# A nanobody interface with the ribonuclease P protein

A surface that mixes charged side chains, aromatic rings and exposed backbone poses a problem of balance: a binder has to cover the nonpolar parts while offering partners to the polar groups it shields from water. The protein component of ribonuclease P from Desulfotalea psychrophila presented such a surface to a series of nanobody variants.

Target sequence: MERYRLPKTAFVRKGWEYDAVYRGGRRLHGVGFTIIYLLNSTENNRLGISVHRKLRGAVKRNRIKRIIRECFRLHRDIFPQKADIVFAVRPGFALSSPEQIRQAVGSLCGTPCGVCNEKA

Starting nanobody: QVQLVESGGALVQPGGSLRLSCAASGFTYDNYYSRWYRQAPGKEREWVAGIHSFYDGESYEDSVKGRFTISRDDARNTVYLQMNSLKPEDTAVYYCAKLEYEGDEHVKEYWGQGTQVTVSS

A model of the two together, with the target as the first chain:
């Protein structure tokens, strides 16, 4: 049975990649989080996660990152397509499962935003 | 009004150290991303390091990892770049830049005037 395992290429990893998304990305605002995305030149989306410094505690921060990654692994198609994505978590983030994240993201991206022909 | 002022650039010998400072004033938001860029004569400006004011993570260009450290002092509204083990290749004008987020679709970018770092024997 093949599990959905995300390769390293599914993630935004380098600081200059995060910088590019922050500089040029479009924003979708949820409650306690923001999805920032920047169209890339590939057919794949990539996920980066930023957790606000006021959200203290390594266990809590790592749990938040884990459920977001799991949501991305299981439901990659509801996130912006053909884009580098930063999932920015702010104080007030109350989602506690991949399913809650899927529903919240799906509400923001009724149509996968990476497939929309938006003006740059 | 927002102003960024870099300082700390100097002439140093190879292997030496410098600390650059970027003092910011006029910011009214807590949502910004601070960066250092550098531009050597005849070359394009390159990103060196970045630090968020409110999210995890400092990040570095590969050629400066282990030698440069970006940090921040919220009380002084100042960002620093500690540069150790300096090489002649680090000679450049160093610029501080900040991205400030306001509203859903607006990002403001601010730049300092730069500070000269010269590494020569």
């Amino acid at each position: 049975m093949e599990r959905y395992r995300l390769p390293k290429t599914a993630f935004v990893r380098k600081g200059w990649e995060y910088d590019a998304v922050y500089r040029g990305g479009r924003r979708l605002h949820g409650v306690g989080f923001t999805i920032i995305y920047l169209l890339n030149s590939t057919e794949n989306n990539r996920l980066g996660i930023s957790v606000h410094r006021k959200l203290r505690g390594a266990v809590k921060r790592n749990r938040i990152k884990r459920i977001i990654r799991e949501c991305f692994r299981l439901h990659r198609d509801i996130f912006p397509q053909k884009a580098d994505i930063v999932f920015a978590v702010r104080p007030g983030f109350a989602l506690s499962s991949p399913e809650q994240i899927r529903q919240a993201v799906g509400s923001l991206c009724g149509t996968p935003c990476g497939v929309c022909n938006e003006k740059a | 009004q927002v102003q960024l002022v870099e300082s700390g650039g100097a002439l140093v010998q190879p292997g030496g150290s410098l600390r650059l400072s970027c003092a910011a004033s006029g910011f009214t938001y807590d949502n910004y991303y601070s960066r250092w860029y550098r531009q050597a004569p005849g070359k394009e400006r390159e990103w060196v390091a970045g630090i968020h004011s409110f999210y995890d993570g400092e990040s570095y260009e590969d050629s400066v990892k282990g030698r440069f450290t970006i940090s921040r002092d919220d009380a002084r509204n100042t960002v620093y770049l500690q540069m150790n083990s300096l090489k002649p290749e680090d000679t450049a004008v160093y610029y501080c830049a900040k991205l400030e987020y306001e509203g859903d679709e607006h990002v403001k970018e601010y730049w300092g005037q730069g500070t000269q770092v010269t590494v020569s024997s």

All structures and outcomes were computed rather than measured, and each change in binding expresses how a structure prediction model rated that variant's interface. Each candidate added one mutation to the working design, the best variant up to that point. Residues are numbered sequentially along each chain, not by an antibody scheme.

## The CDR2 and CDR3 loops

Tyr55Phe, in the binder's CDR2, had a neutral predicted effect. It removed a hydroxyl and kept the ring, but neither this candidate nor the starting nanobody could be placed reliably on the target.

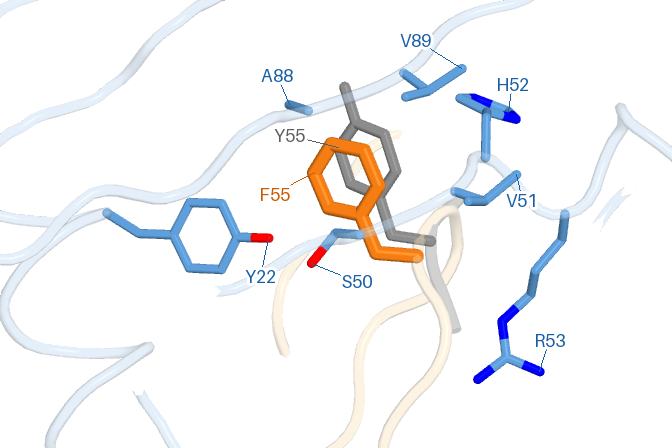
Tyr55Phe is shown with the old side chain in gray, the new one in orange, and target residues including Tyr22, Ser50 and His52 in blue. These views use one predicted model apiece and draw its polar contacts as dashes; the text follows the consensus of the predictions, so the two can differ.

Phe54Asp was as poor a predicted binder as the start. An acid in CDR2 might have complemented this basic protein, yet the binding mode remained uncertain.

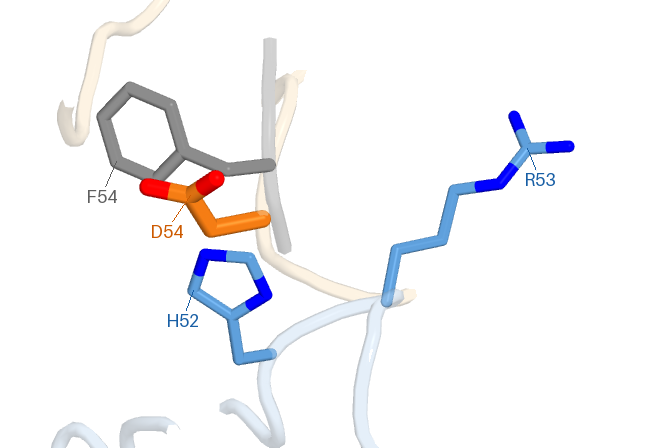
Phe54Asp is shown beside target His52 and Arg53.

Val107Met, in CDR3, left the prediction equally weak. The longer, more flexible side chain yielded no dependable contacts to interpret.

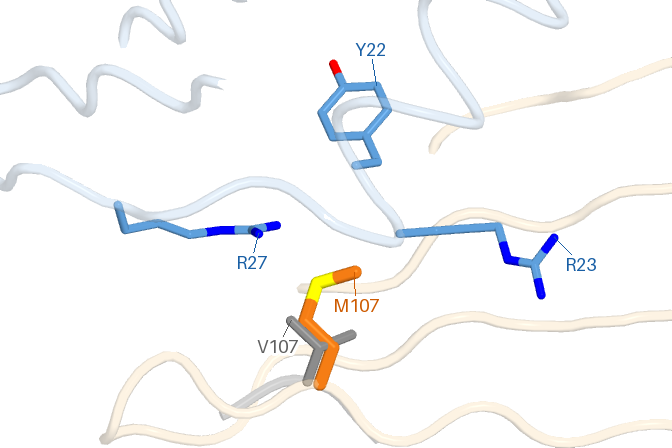
Val107Met is shown with target Tyr22, Arg23 and Arg27.

Phe54Tyr made no difference to predicted binding. With a hydroxyl added to the ring, the nanobody still lacked a well-defined position.

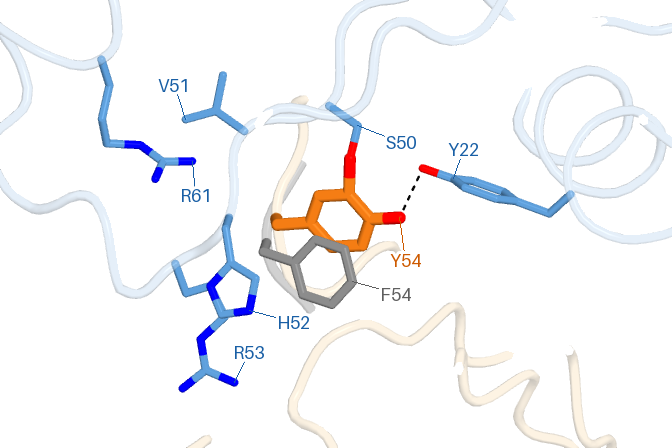
Phe54Tyr is shown near target Tyr22, His52 and Arg53, with the old binder overlaid on the new pose.

For His52Val, the predicted effect was neutral. A small branched hydrocarbon in place of the polar CDR2 ring left the complex unresolved.

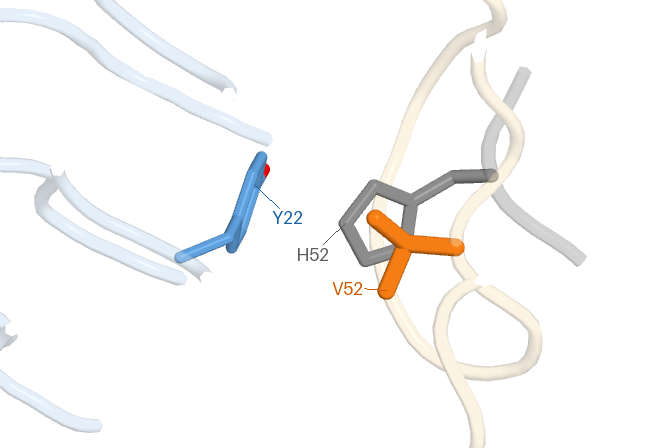
The binder's His52Val mutation is shown beside target Tyr22.

Ser53Tyr gave an equally poor predicted binder. The added bulk in CDR2 did not settle the nanobody's orientation.

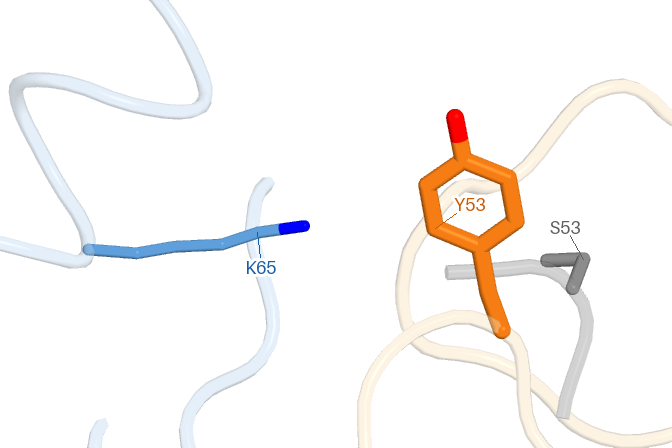
Ser53Tyr is shown near target Lys65, with the old binder overlaid on the new pose.

Gly103Asn brought no predicted change. Adding a polar side chain to CDR3 produced no reliable placement, and the starting sequence remained the working design.

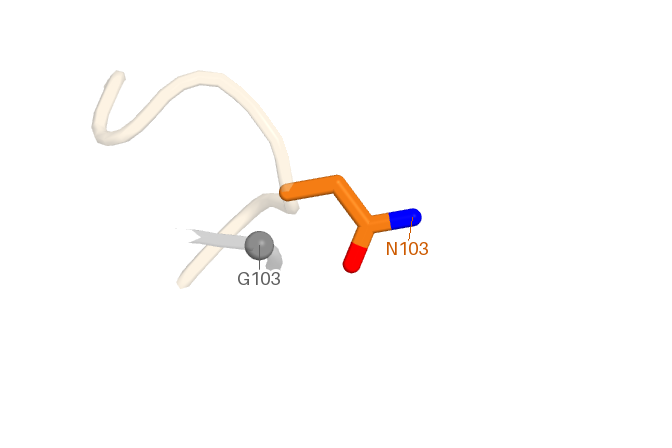
Gly103Asn is shown with no target residue near enough to draw.

His106Pro had a positive predicted effect and was carried forward. The nanobody now adopted a credible position, with Pro106 of CDR3 resting against target Arg27. Proline restricts the backbone and may have held the loop in a suitable shape, although there were no trustworthy histidine contacts for comparison.

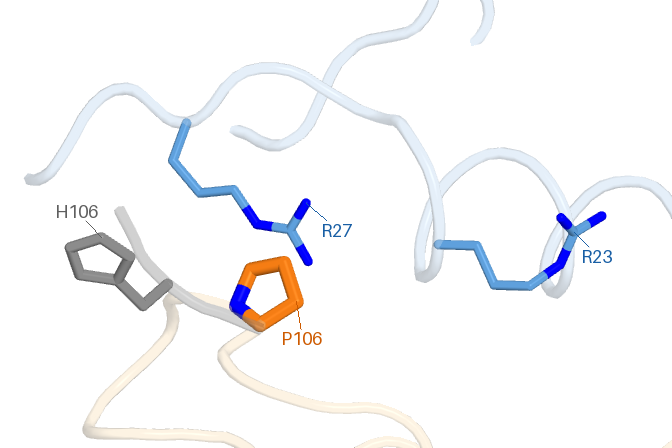
His106Pro is shown near target Arg23 and Arg27, with the old binder overlaid on the new pose.

## Positions near target His52 and Arg23

Phe54Asn left predicted binding about the same and was not retained. Phe54 had lain against target His52 and shared a main-chain hydrogen bond with target Arg53. Asparagine kept both and added a bond from its backbone to target His52. Contacts also appeared elsewhere, including a hydrogen bond from binder Tyr101 to target Arg27, without a net benefit.

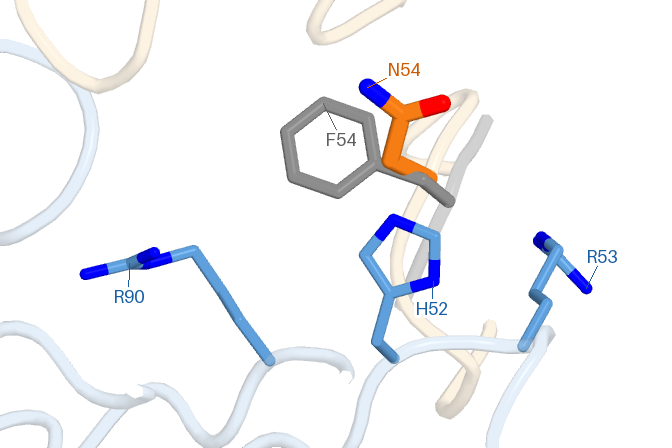
Phe54Asn is shown with target His52, Arg53 and Arg90.

The predicted effect of Glu109Ser, in CDR3, was negligible, so the working design stood. The glutamate had only grazed target Arg23, and serine found no consistent partner, suggesting a peripheral position. Some other contacts disappeared at no evident cost, among them a salt bridge between binder Asp104 and target Arg90.

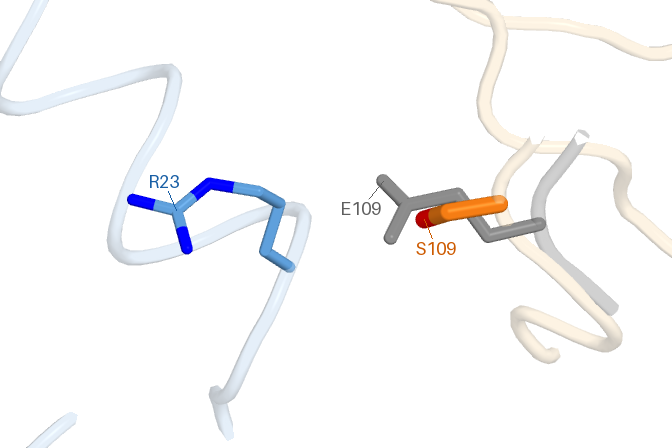
Glu109Ser is shown beside target Arg23.

## The target's tyrosine patch and its surroundings

Gly57Leu produced a far better predicted binder and joined His106Pro in the working design. Glycine had made no lasting contact from this CDR2 position, whereas leucine nestled against target Tyr18 and Tyr22, about one helical turn apart. Covering these rings with a nonpolar side chain probably explained the gain, which came despite a lost contact between binder Asp104 and target His29.

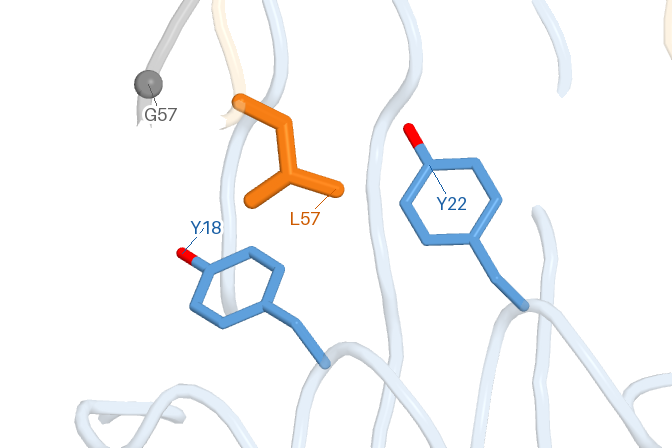
Gly57Leu is shown with target Tyr18 and Tyr22.

Phe54Asn, now made with Leu57 present, had a negative predicted effect and was set aside. Both residues touched target His52 and made the same backbone hydrogen bonds to it and to target Arg53. Elsewhere, binder Leu99 lost contact with target Arg23, while new contacts formed with target Asp19 and Lys14. These shifts did not clearly explain the decline, but the result showed that a mutation tolerated in one background could be unfavorable in another.

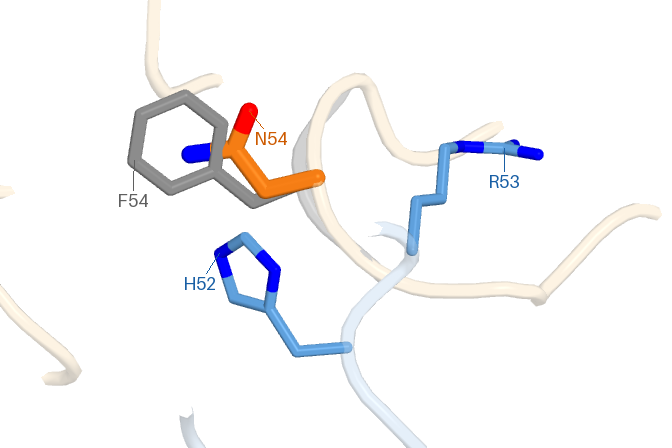
Phe54Asn is shown beside target His52 and Arg53.

With Tyr101Phe, the candidate was a better predicted binder and became the working design. The CDR3 tyrosine had hydrogen-bonded to the backbone of target Tyr22, and phenylalanine instead packed against that residue. A hydroxyl must shed water to enter an interface, so nonpolar contact may have been worth more here than the bond it replaced.

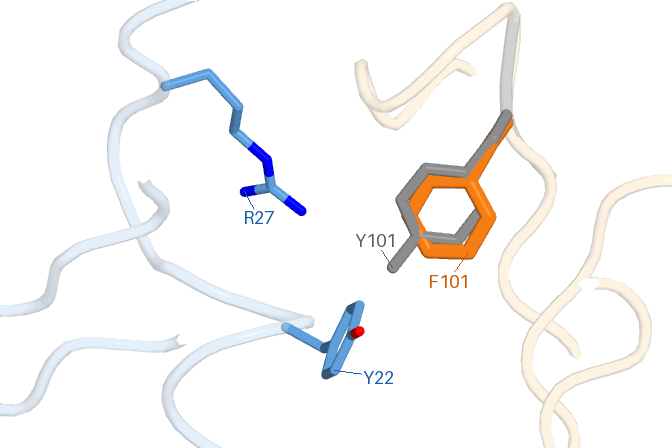
Tyr101Phe is shown with target Tyr22 and Arg27.

Leu57Tyr gave a poorer predicted binder, and leucine stayed. Tyrosine still met target Tyr18 and Tyr22 and added a hydrogen bond to the backbone of target Gly15. Its binder neighbor Asp56 lost packing against target Arg61 and, along with binder Glu58, formed a salt bridge to target Arg53. The larger, rigid ring may have shifted CDR2 into a less suitable fit despite the new polar contacts.

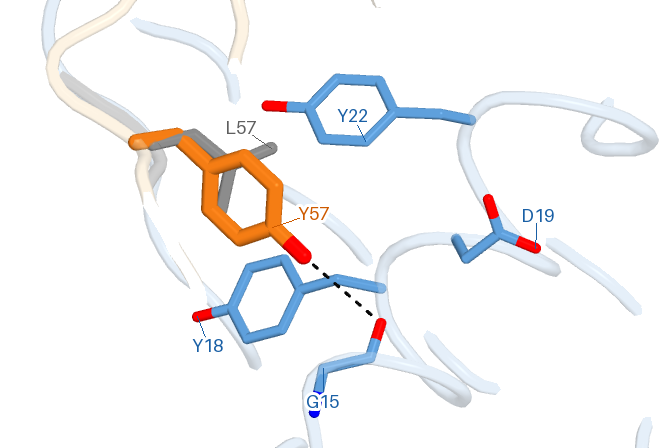
Leu57Tyr is shown with target Gly15, Tyr18, Asp19 and Tyr22.

Glu100Ala had essentially no predicted effect and was not kept. Neither side chain engaged the target consistently from this CDR3 position, which probably explained the tolerance. A new salt bridge between binder Asp56 and target Arg53 brought no evident advantage.

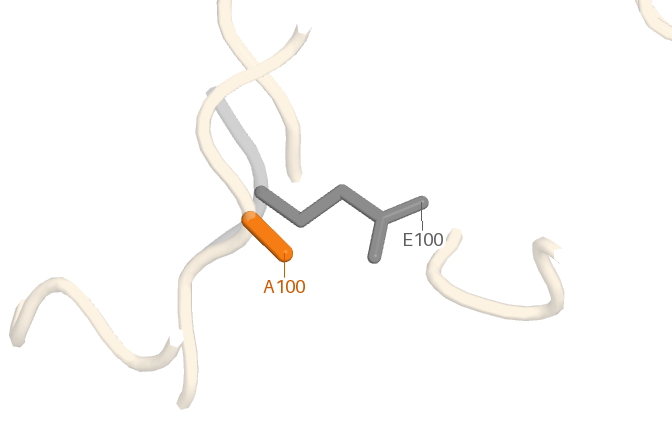
Glu100Ala is shown with no target residue within drawing range.

The predicted effect of Tyr55His was strongly negative, so tyrosine was retained. Tyr55 had fitted among target Ser50, Val51, His52, Ala88 and Arg90, with its backbone bonded to target Arg53. Histidine made hydrogen bonds to target Tyr22, Ser50 and the His52 backbone, but gave up the Arg53 bond and the packing against His52 and Arg90. Binder Tyr33 also lost its hydrogen bond to target Asp19 and its contact with target Tyr22. The smaller, more polar ring probably filled the site less well and unsettled nearby interactions.

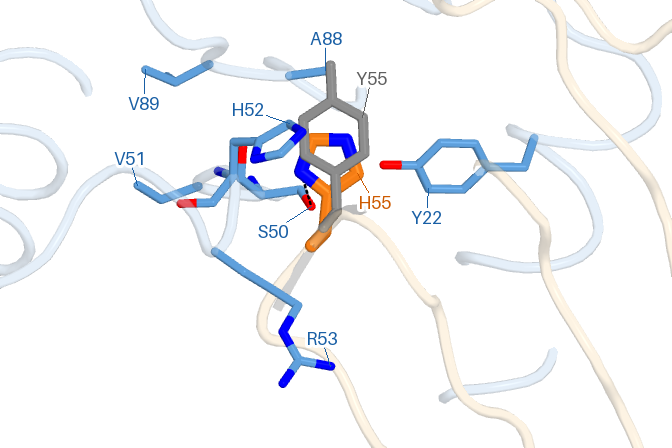
Tyr55His is shown among target residues including Tyr22, Ser50, Val51, His52 and Ala88.

Leu57Glu was a much poorer predicted binder and was dropped. Glutamate abandoned leucine's contacts with target Tyr18 and Tyr22 for a salt bridge to target Lys65. Hydrogen bonds from binder Tyr33 to target Asp19 and from binder Glu105 to target His29 also vanished. The charge pair apparently could not replace leucine's nonpolar cover over the tyrosines.

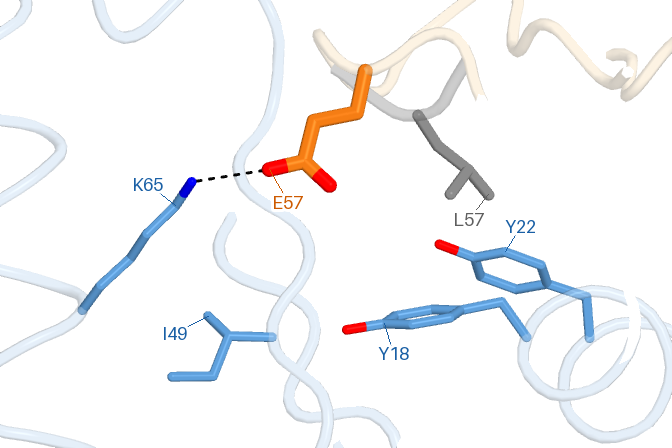
Leu57Glu is shown with target Tyr18, Tyr22, Ile49 and Lys65.

## CDR1 and the charges on the target helix

Arg35His had a large negative predicted effect, leaving the working design unchanged. Arg35 in CDR1 had formed a salt bridge with target Asp19 while lying against the similarly charged target Arg23. Histidine hydrogen-bonded to both, but the salt bridge was gone, as were binder Tyr33's bond to target Asp19 and its contact with target Tyr22. Arginine's reach and charge therefore seemed to outweigh any repulsion from Arg23.

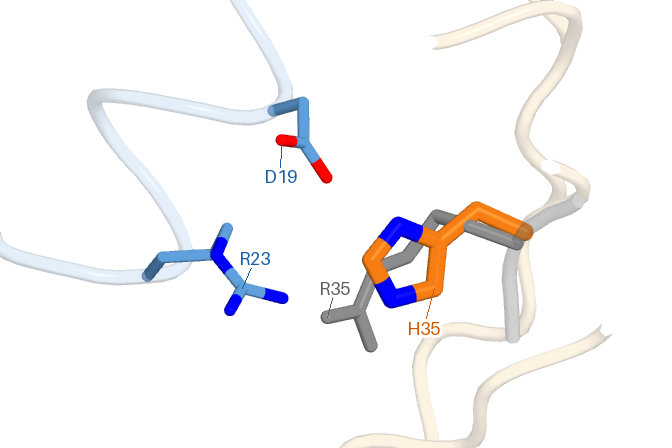
Arg35His is shown beside target Asp19 and Arg23.

## The whole interface

The best design combined His106Pro, Gly57Leu and Tyr101Phe. It was a far better predicted binder than the start, with a confidently modelled interface.

Final nanobody: QVQLVESGGALVQPGGSLRLSCAASGFTYDNYYSRWYRQAPGKEREWVAGIHSFYDLESYEDSVKGRFTISRDDARNTVYLQMNSLKPEDTAVYYCAKLEFEGDEPVKEYWGQGTQVTVSS

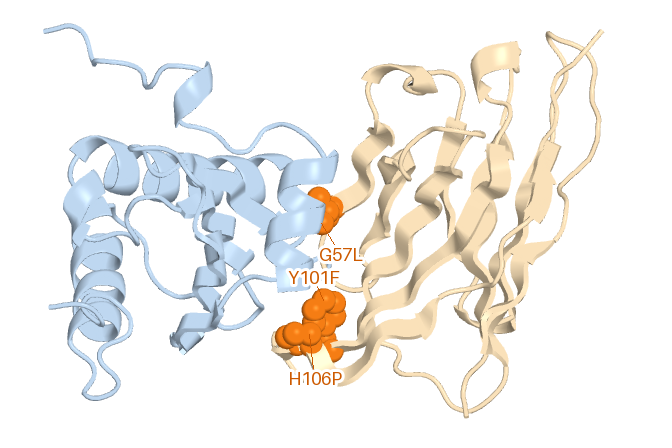
The final complex is shown with the target in pale blue, the binder in pale orange, and side chains that differ from the start as orange spheres.

The predictions favored nonpolar cover for the target's helical tyrosines, with binder Leu57 against Tyr18 and Tyr22 and binder Phe101 against Tyr22. They also favored proline at binder position 106 beside target Arg27, tyrosine over histidine at 55 against the target's strands, and arginine at 35 paired with target Asp19. Binder Phe54 was preferred to asparagine once Leu57 was present.

Polar contacts completed the modelled interface, although these were not tested by mutation. Binder Tyr33 and Tyr37 hydrogen-bonded to target Asp19, and binder Asp56, Asp62 and Asp104 paired with target Arg61, Lys14 and Arg90, respectively.

The predictions were largely indifferent to removing the binder's acids at 100 and 109. They disfavored glutamate or the bulkier tyrosine at 57 and histidine at 35 or 55, even though each made new polar contacts. Overall, they favored preserving well-fitted packing and the salt bridge to target Asp19 over collecting additional hydrogen bonds.